The target is a DUF4352 domain-containing protein from Bacillus, possibly a single domain of it.

Target sequence: MFKVLDVAVYNRQEEPITLNSNNFKLIDGTGREYHISNESQLVLKAANTATFKFGVLNPNENSEGNIVFDIPKNTQGLTLKVSGDMLDKGIELKVE

Starting nanobody, numbered sequentially along the chain: EVQLVESGGGLVQAGGSLRLSCVASGIGSRLDSMAWYRQPPGNERDWVATIIGRSTDYADSVKGRFTVSRDNAKNTLYLQMNSLEPEDTATYYCWDAIRQIWGQGTLVTVSS

Predicted starting complex, target first:
Amino acid sequence: MFKVLDVAVYNRQEEPITLNSNNFKLIDGTGREYHISNESQLVLKAANTATFKFGVLNPNENSEGNIVFDIPKNTQGLTLKVSGDMLDKGIELKVE
Amino acid sequence: EVQLVESGGGLVQAGGSLRLSCVASGIGSRLDSMAWYRQPPGNERDWVATIIGRSTDYADSVKGRFTVSRDNAKNTLYLQMNSLEPEDTATYYCWDAIRQIWGQGTLVTVSS
């Protein structure tokens, strides 16, 4: 099944940061990790849905949109994990 | 540094209610992807409830009895526990999945 999250990232630093799909993972209650589904991101983009914009994020800018994970049906205990590299750069993350 | 502190545990009779709190503090603390776990005496830590953005999910054993919520203004995660059973006896932990940090836990004891 597809899990869709609306995510916003704000760069509060003085330097640009680079955002890529590796920065986001879902983890289930057993500790299994899931990556963003590149195929489903393309489907959302083709459907003109507000997909998350990866790439360079300049100081005081934000990037927001949907990220999609393809996960097994009936998966429980899902939480969103972000890379420690992103956290160390002092960004602001919101999930809506 | 971000810290999580649980509170609200205690001794309660079966059928009773408790509300647990988890206060997040420190630079960059947020409640966007949080969970509650519990560790019964002598057992492994079990998943209880998850909140990601506006989405919530619950373990089958607590569904309909427990409710997870948050108050962003107070930077606090809550677990409302109703219709408590002796099997709910455990140390309850909150977990910040984005930062991979646990709270220190709060003990809930449900007597028959």

All structures and binding effects described here are computed rather than measured.

What is the expected effect of D32M on binding? It is expected to have essentially none. Like the binder's Asp32 in CDR1, methionine rests against the target's Lys94 and Val95, but the hydrogen bond to the Val95 backbone disappears, as does one from the binder's Arg30 to the target's Leu93 backbone. The longer, greasier side chain may offset these losses. The starting design remains the running best.

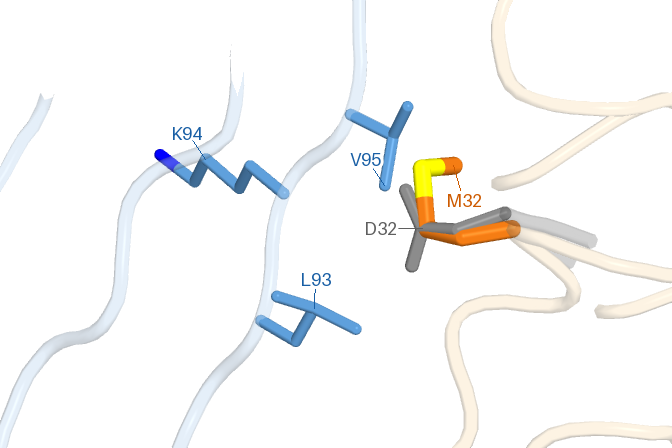
D32M beside the target's Leu93, Lys94 and Val95, with the old side chain in gray, the new one in orange and target residues in blue. Each close-up shows one of several predicted models, with close polar atoms joined by dashes; the discussion ignores those that don't recur across predictions.

Does the D32E variant show enhanced predicted affinity over the running best? Yes, enhanced. Glutamate keeps aspartate's contacts with the target's Lys94 and Val95, including the hydrogen bond, although the binder's Arg30 again loses its bond to Leu93. The contacts do not explain the gain, but a longer polar side chain may reach Val95 more comfortably. D32E is carried forward.

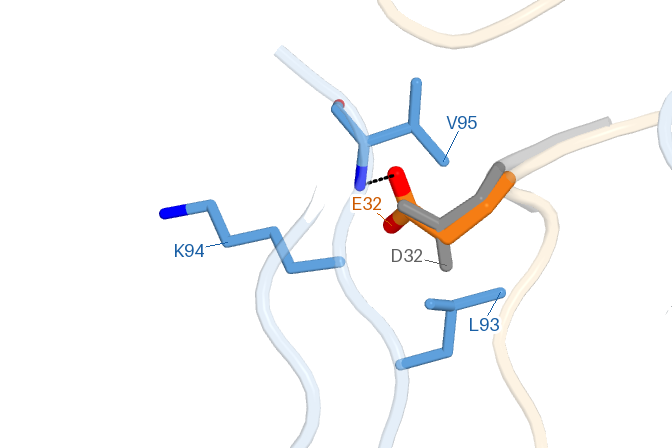
D32E with the target's Leu93, Lys94 and Val95.

Does the I52F variant hold on to the target more tightly? Seemingly not; its predicted grip loosens sharply. In CDR2, the binder's Ile52 nestles against the target's Leu5, Leu78 and Thr79. With phenylalanine, no reliable placement on the target emerges. This patch is largely hydrophobic, but a rigid ring is probably the wrong shape for it. Ile52 stays.

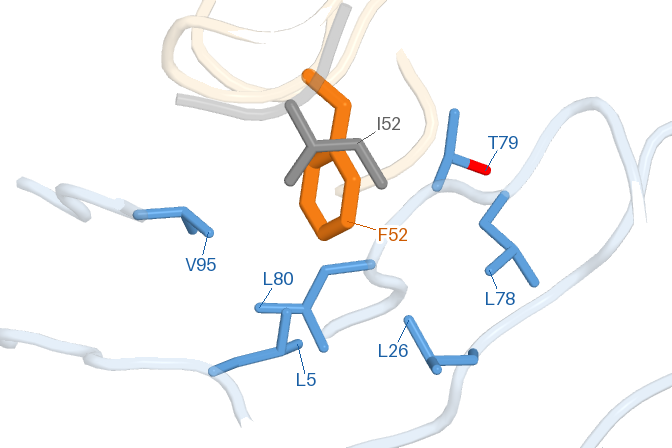
I52F among the target's Leu5, Leu26, Leu78, Thr79, Leu80 and Val95.

Is binding to the target preserved in the S33G variant? No, it is predicted to be greatly reduced. The binder's Ser33, in CDR1, touches the target's Leu80 and hydrogen-bonds to its backbone. Glycine has no side chain to do either, and the variant cannot be positioned with confidence. Serine's small hydroxyl may be an important anchor, and it stays.

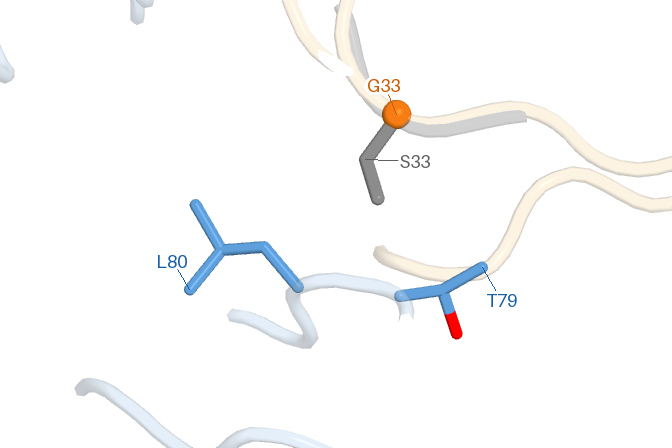
S33G laid onto the earlier design's pose, with the target's Thr79 and Leu80.

Would ordering I52L give you a better binder than you have now? Yes, a better binder is predicted. Leucine keeps the contacts with the target's Leu5 and Leu78 and trades Thr79 for Val95. Elsewhere, the binder's Trp47 meets the target's Gly29, its Thr50 meets Gly77, and its Asp57 hydrogen-bonds to the Gly77 backbone. Moving the branch one carbon outward, without adding bulk, may let CDR2 settle more snugly. I52L joins D32E in the running best.

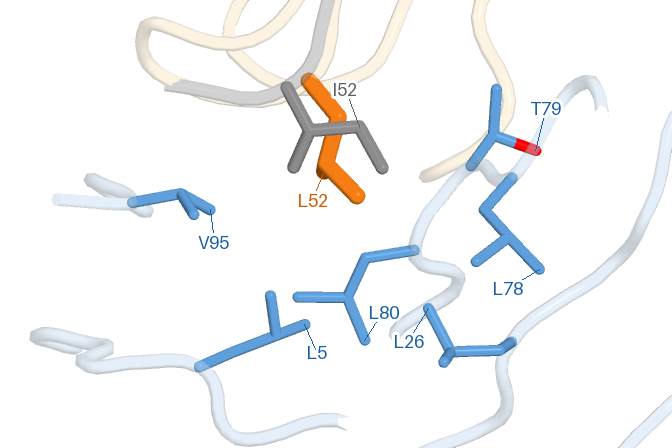
I52L among the target's Leu5, Leu26, Leu78, Thr79, Leu80 and Val95.

How is G53Y expected to affect binding? It is expected to diminish binding greatly. The binder's Gly53, in CDR2, only grazes the target's Val95. Tyrosine lies against Val95 and Glu96, but the binder's Glu32 loses its contact with Lys94 and its hydrogen bond to Val95, and Arg30 loses a salt bridge to the target's Glu92. The ring seems to crowd CDR1 away from its partners. Gly53 stays.

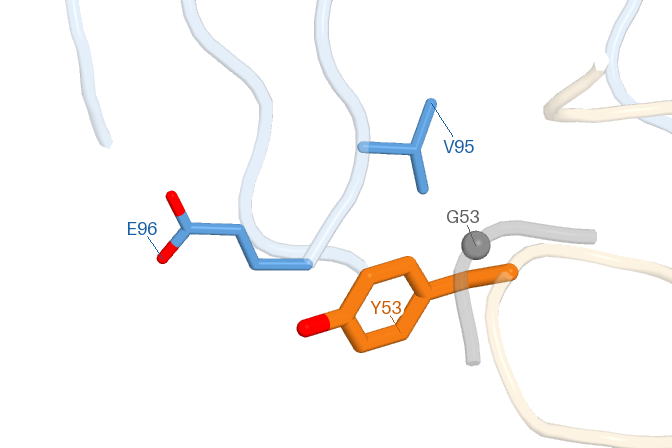
G53Y with the target's Val95 and Glu96.

Is the predicted affinity of G53W enhanced over the running best? No, it is much diminished. Tryptophan reaches the target's Lys94, while the neighboring binder residue, Leu52, parts from the target's Leu5 and Leu78. Each aromatic side chain makes contacts of its own at the expense of existing ones, which suggests that position 53 has little room. The change is dropped.

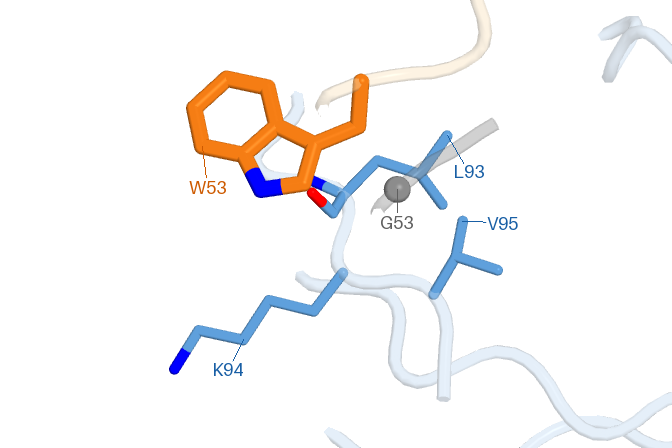
G53W with the target's Leu93, Lys94 and Val95.

Does A97S give the nanobody a tighter hold on the target? Seemingly yes, in the prediction. The binder's Ala97, in CDR3, sits against the target's Thr79. Serine keeps that contact and adds a hydrogen bond to the Leu80 backbone. A hydroxyl is a compact way to engage a strand's exposed backbone, and that plausibly accounts for the gain. A97S is carried forward with D32E and I52L.

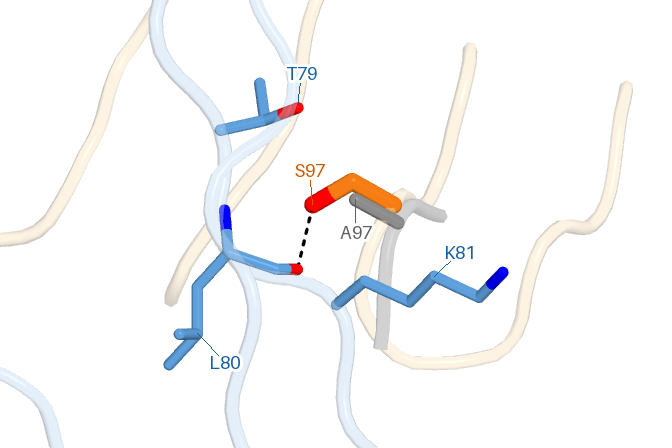
A97S with the target's Thr79, Leu80 and Lys81.

Does binding survive the change G28N? Yes, it is predicted to be essentially preserved. The binder's Gly28, in CDR1, has no lasting contact with the target, and asparagine merely brushes the target's Glu92. The position seems too peripheral for an amide to contribute, and the running best is unchanged.

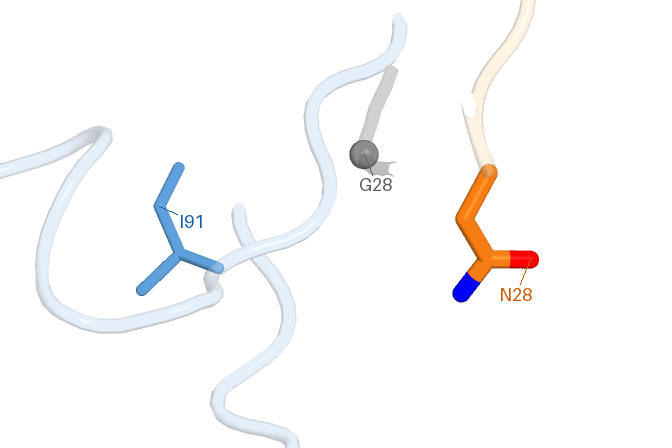
G28N near the target's Ile91.

Would you get a better binder by ordering S97Q? No, an equivalent one is predicted. Glutamine spreads across the target's Ile27, Thr79, Leu80 and Lys81, and hydrogen-bonds to Thr79 instead of Leu80. The binder's Arg30 gains contact with Lys94, and its Thr50 bonds to the Gly77 backbone. However, its Leu52 leaves Leu78, and its Ile98 loses a backbone-to-backbone hydrogen bond with Leu80. Gains and losses appear to cancel, so Ser97 stays.

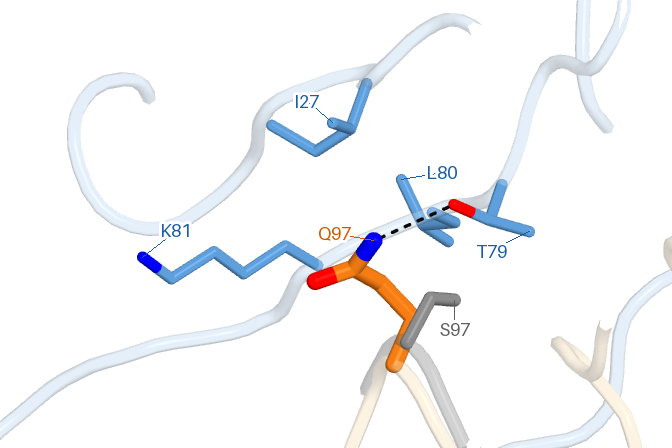
S97Q with the target's Ile27, Thr79, Leu80 and Lys81.

What effect should you expect from S33V? It is expected to weaken binding greatly. Valine touches the target's Thr79 and Leu80 but cannot make serine's side-chain hydrogen bond to the Leu80 backbone. The binder's Ser97 gains a bond to Thr79, yet its Ile98 loses the backbone bond to Leu80 and its Asp57 leaves Gln76. Both replacements for Ser33 remove the hydroxyl, which suggests that hydrophobic contact cannot stand in for it. Serine is retained.

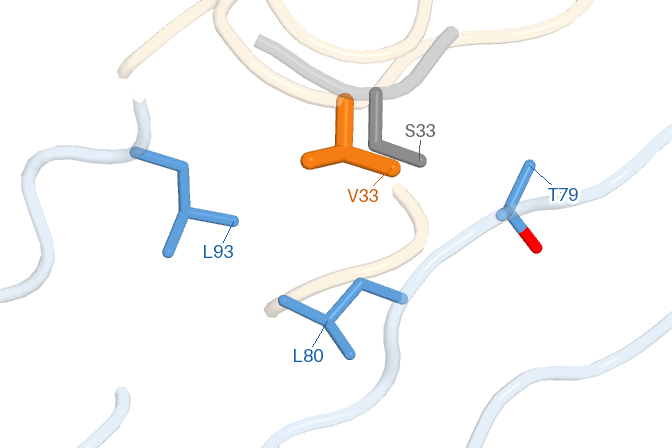
S33V with the target's Thr79, Leu80 and Leu93.

Does S97W enhance predicted affinity over the running best? No, it diminishes it steeply. Tryptophan covers the target's Ile27, Thr79 and Lys81 but gives up the hydrogen bond to Leu80. The binder's Leu52 shifts from Leu78 to Thr79 and Leu80, and its Asp57 rests against Gly77. Meanwhile its Ser33 stops nestling against Leu80, and its Tyr58 loses a backbone hydrogen bond to Gln76. The site accepts flexible glutamine, but a large, rigid ring seems to unsettle the whole interface. Ser97 stays.

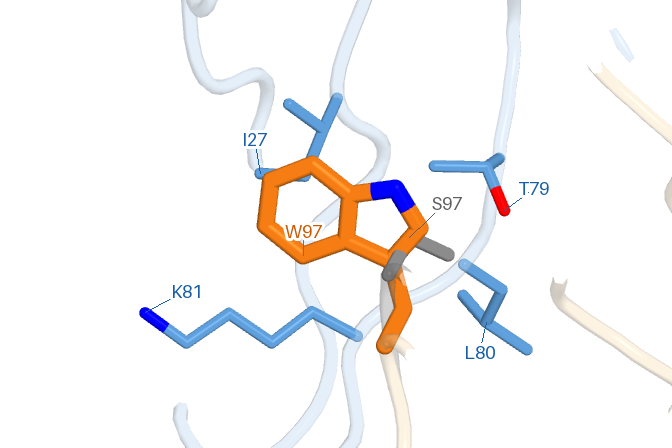
S97W with the target's Ile27, Thr79, Leu80 and Lys81.

Does the L52G variant grip the target more tightly? Seemingly not; its modelled hold is far weaker. Glycine removes the binder side chain that meets the target's Leu5 and Leu78, and the prediction finds no dependable binding arrangement. Taken with the phenylalanine result, this suggests a patch that needs filling by a medium-sized aliphatic group. Leu52 stays.

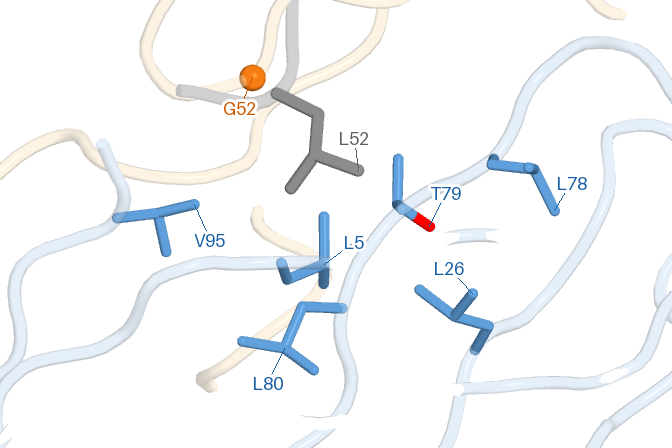
L52G laid onto the earlier design's pose, with the target's Leu5, Leu26, Leu78, Thr79, Leu80 and Val95.

Is binding preserved in the E32Q variant? Yes, essentially preserved, according to the prediction. Glutamine keeps the contact with the target's Lys94 and the hydrogen bond to the Val95 backbone, though it no longer leans against Val95. Negative charge therefore seems dispensable, even beside a lysine. What glutamate and glutamine share is length combined with a polar tip, whereas aspartate and methionine each offer only one of these. Glu32 remains in the running best.

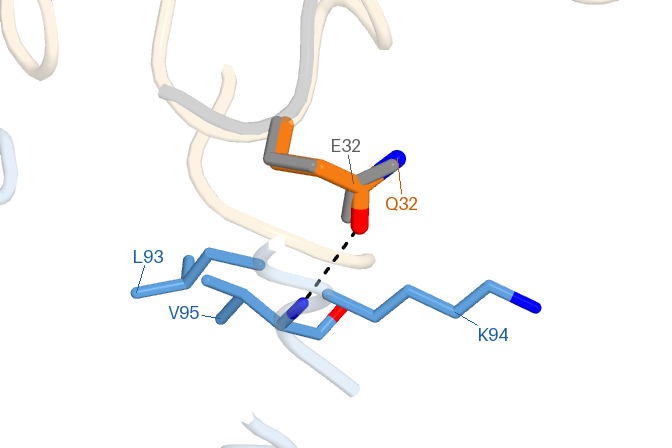
E32Q with the target's Leu93, Lys94 and Val95.

Would ordering S97P get you a better binder? No, a worse one is predicted. Proline still touches the target's Thr79 but loses the hydrogen bond to Leu80, and the binder's Ile98 loses both its backbone bond to Leu80 and its contact with Val82. New links from the binder's Glu32 to Leu93 and from its Thr50 to the Gly77 backbone apparently fall short of compensating. Glutamine also cost Ile98 that bond but offered another to Thr79; proline has no polar group to offer and may constrain CDR3. The change is dropped.

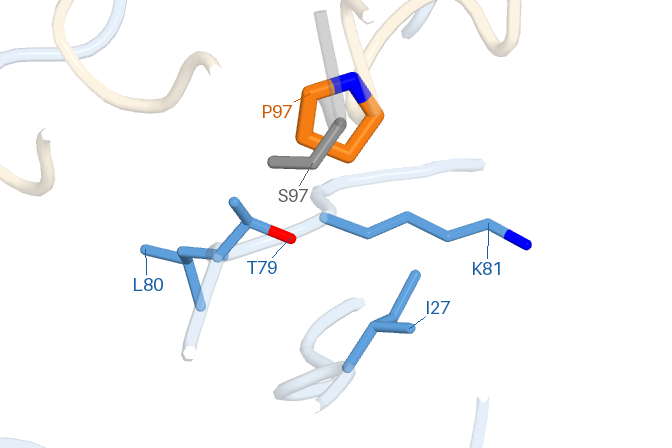
S97P with the target's Ile27, Thr79, Leu80 and Lys81.

What is G28Y expected to do to binding? It is expected to have no real effect. Like the glycine it replaces, the binder's tyrosine finds no persistent partner on the target. This agrees with the asparagine step, and position 28 probably lies outside the working interface. Gly28 stays.

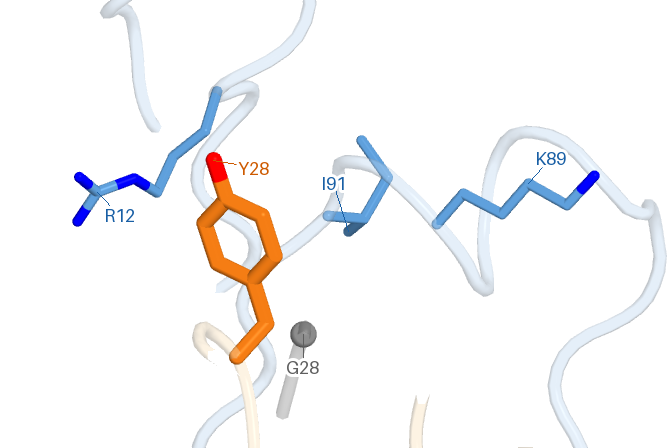
G28Y near the target's Arg12, Lys89 and Ile91.

Does the S29M variant show enhanced predicted affinity over the running best? No, it is comparable. The binder's Ser29, in CDR1, makes no steady contact, whereas methionine reaches the target's Leu93. The binder's Arg30 also meets Lys94, and its Ile98 meets Leu87. These added contacts bring no clear benefit, perhaps because a flexible side chain at the rim buries little surface. Ser29 stays.

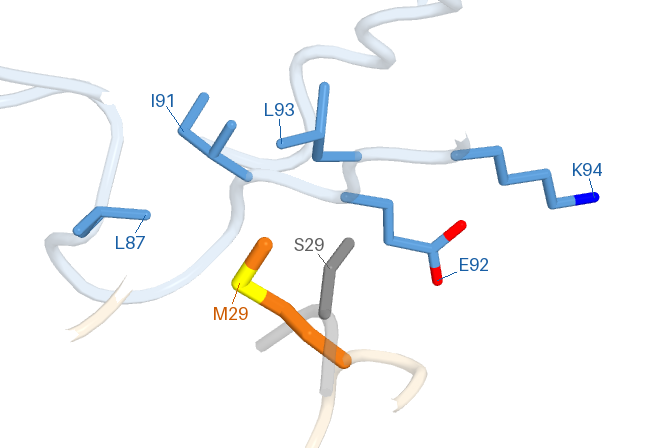
S29M with the target's Leu87, Ile91, Glu92, Leu93 and Lys94.

The best design overall carries D32E, I52L and A97S. It is predicted to bind far better than the starting nanobody, although its modelled interface is only moderately certain.

Final sequence: EVQLVESGGGLVQAGGSLRLSCVASGIGSRLESMAWYRQPPGNERDWVATILGRSTDYADSVKGRFTVSRDNAKNTLYLQMNSLEPEDTATYYCWDSIRQIWGQGTLVTVSS

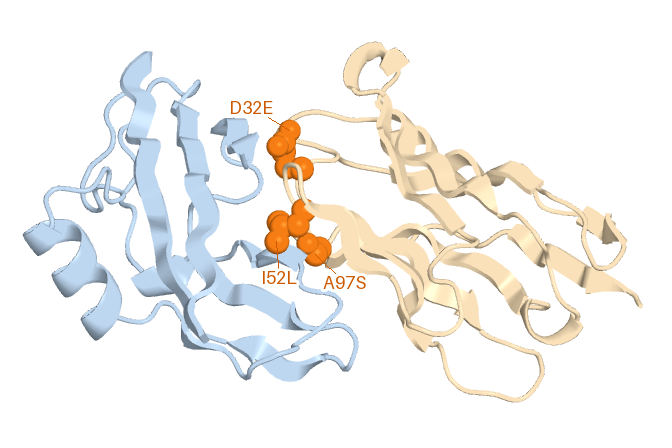
The whole final complex, with the target in pale blue, the binder in pale orange and the side chains that differ from the start as orange spheres.

The predictions favor a binder that engages the target's strand backbone around Leu80. Serine at binder positions 33 and 97 hydrogen-bonds there, while Ile98 pairs backbone to backbone with Leu80 and rests its side chain against the target's Val82 and Leu93. Position 33 appears to need its small hydroxyl, and position 97 does equally well with glutamine.

On either side, the predictions favor leucine at binder position 52, against the target's Leu5 and Leu78, and glutamate or glutamine at position 32, reaching the Val95 backbone. The binder's Trp47, Thr50, Asp57 and Tyr58 hold the target's Gln76–Gly77 loop, and its Gln100 meets Lys81, though these positions were not varied.

The changes to avoid, by these predictions, are aromatic rings at binder positions 52, 53 and 97, glycine at 33 or 52, valine at 33 and proline at 97. The changes tried at 28 and 29 make little difference. This target appears to reward modest side chains that fit closely and leave their neighbors' contacts intact.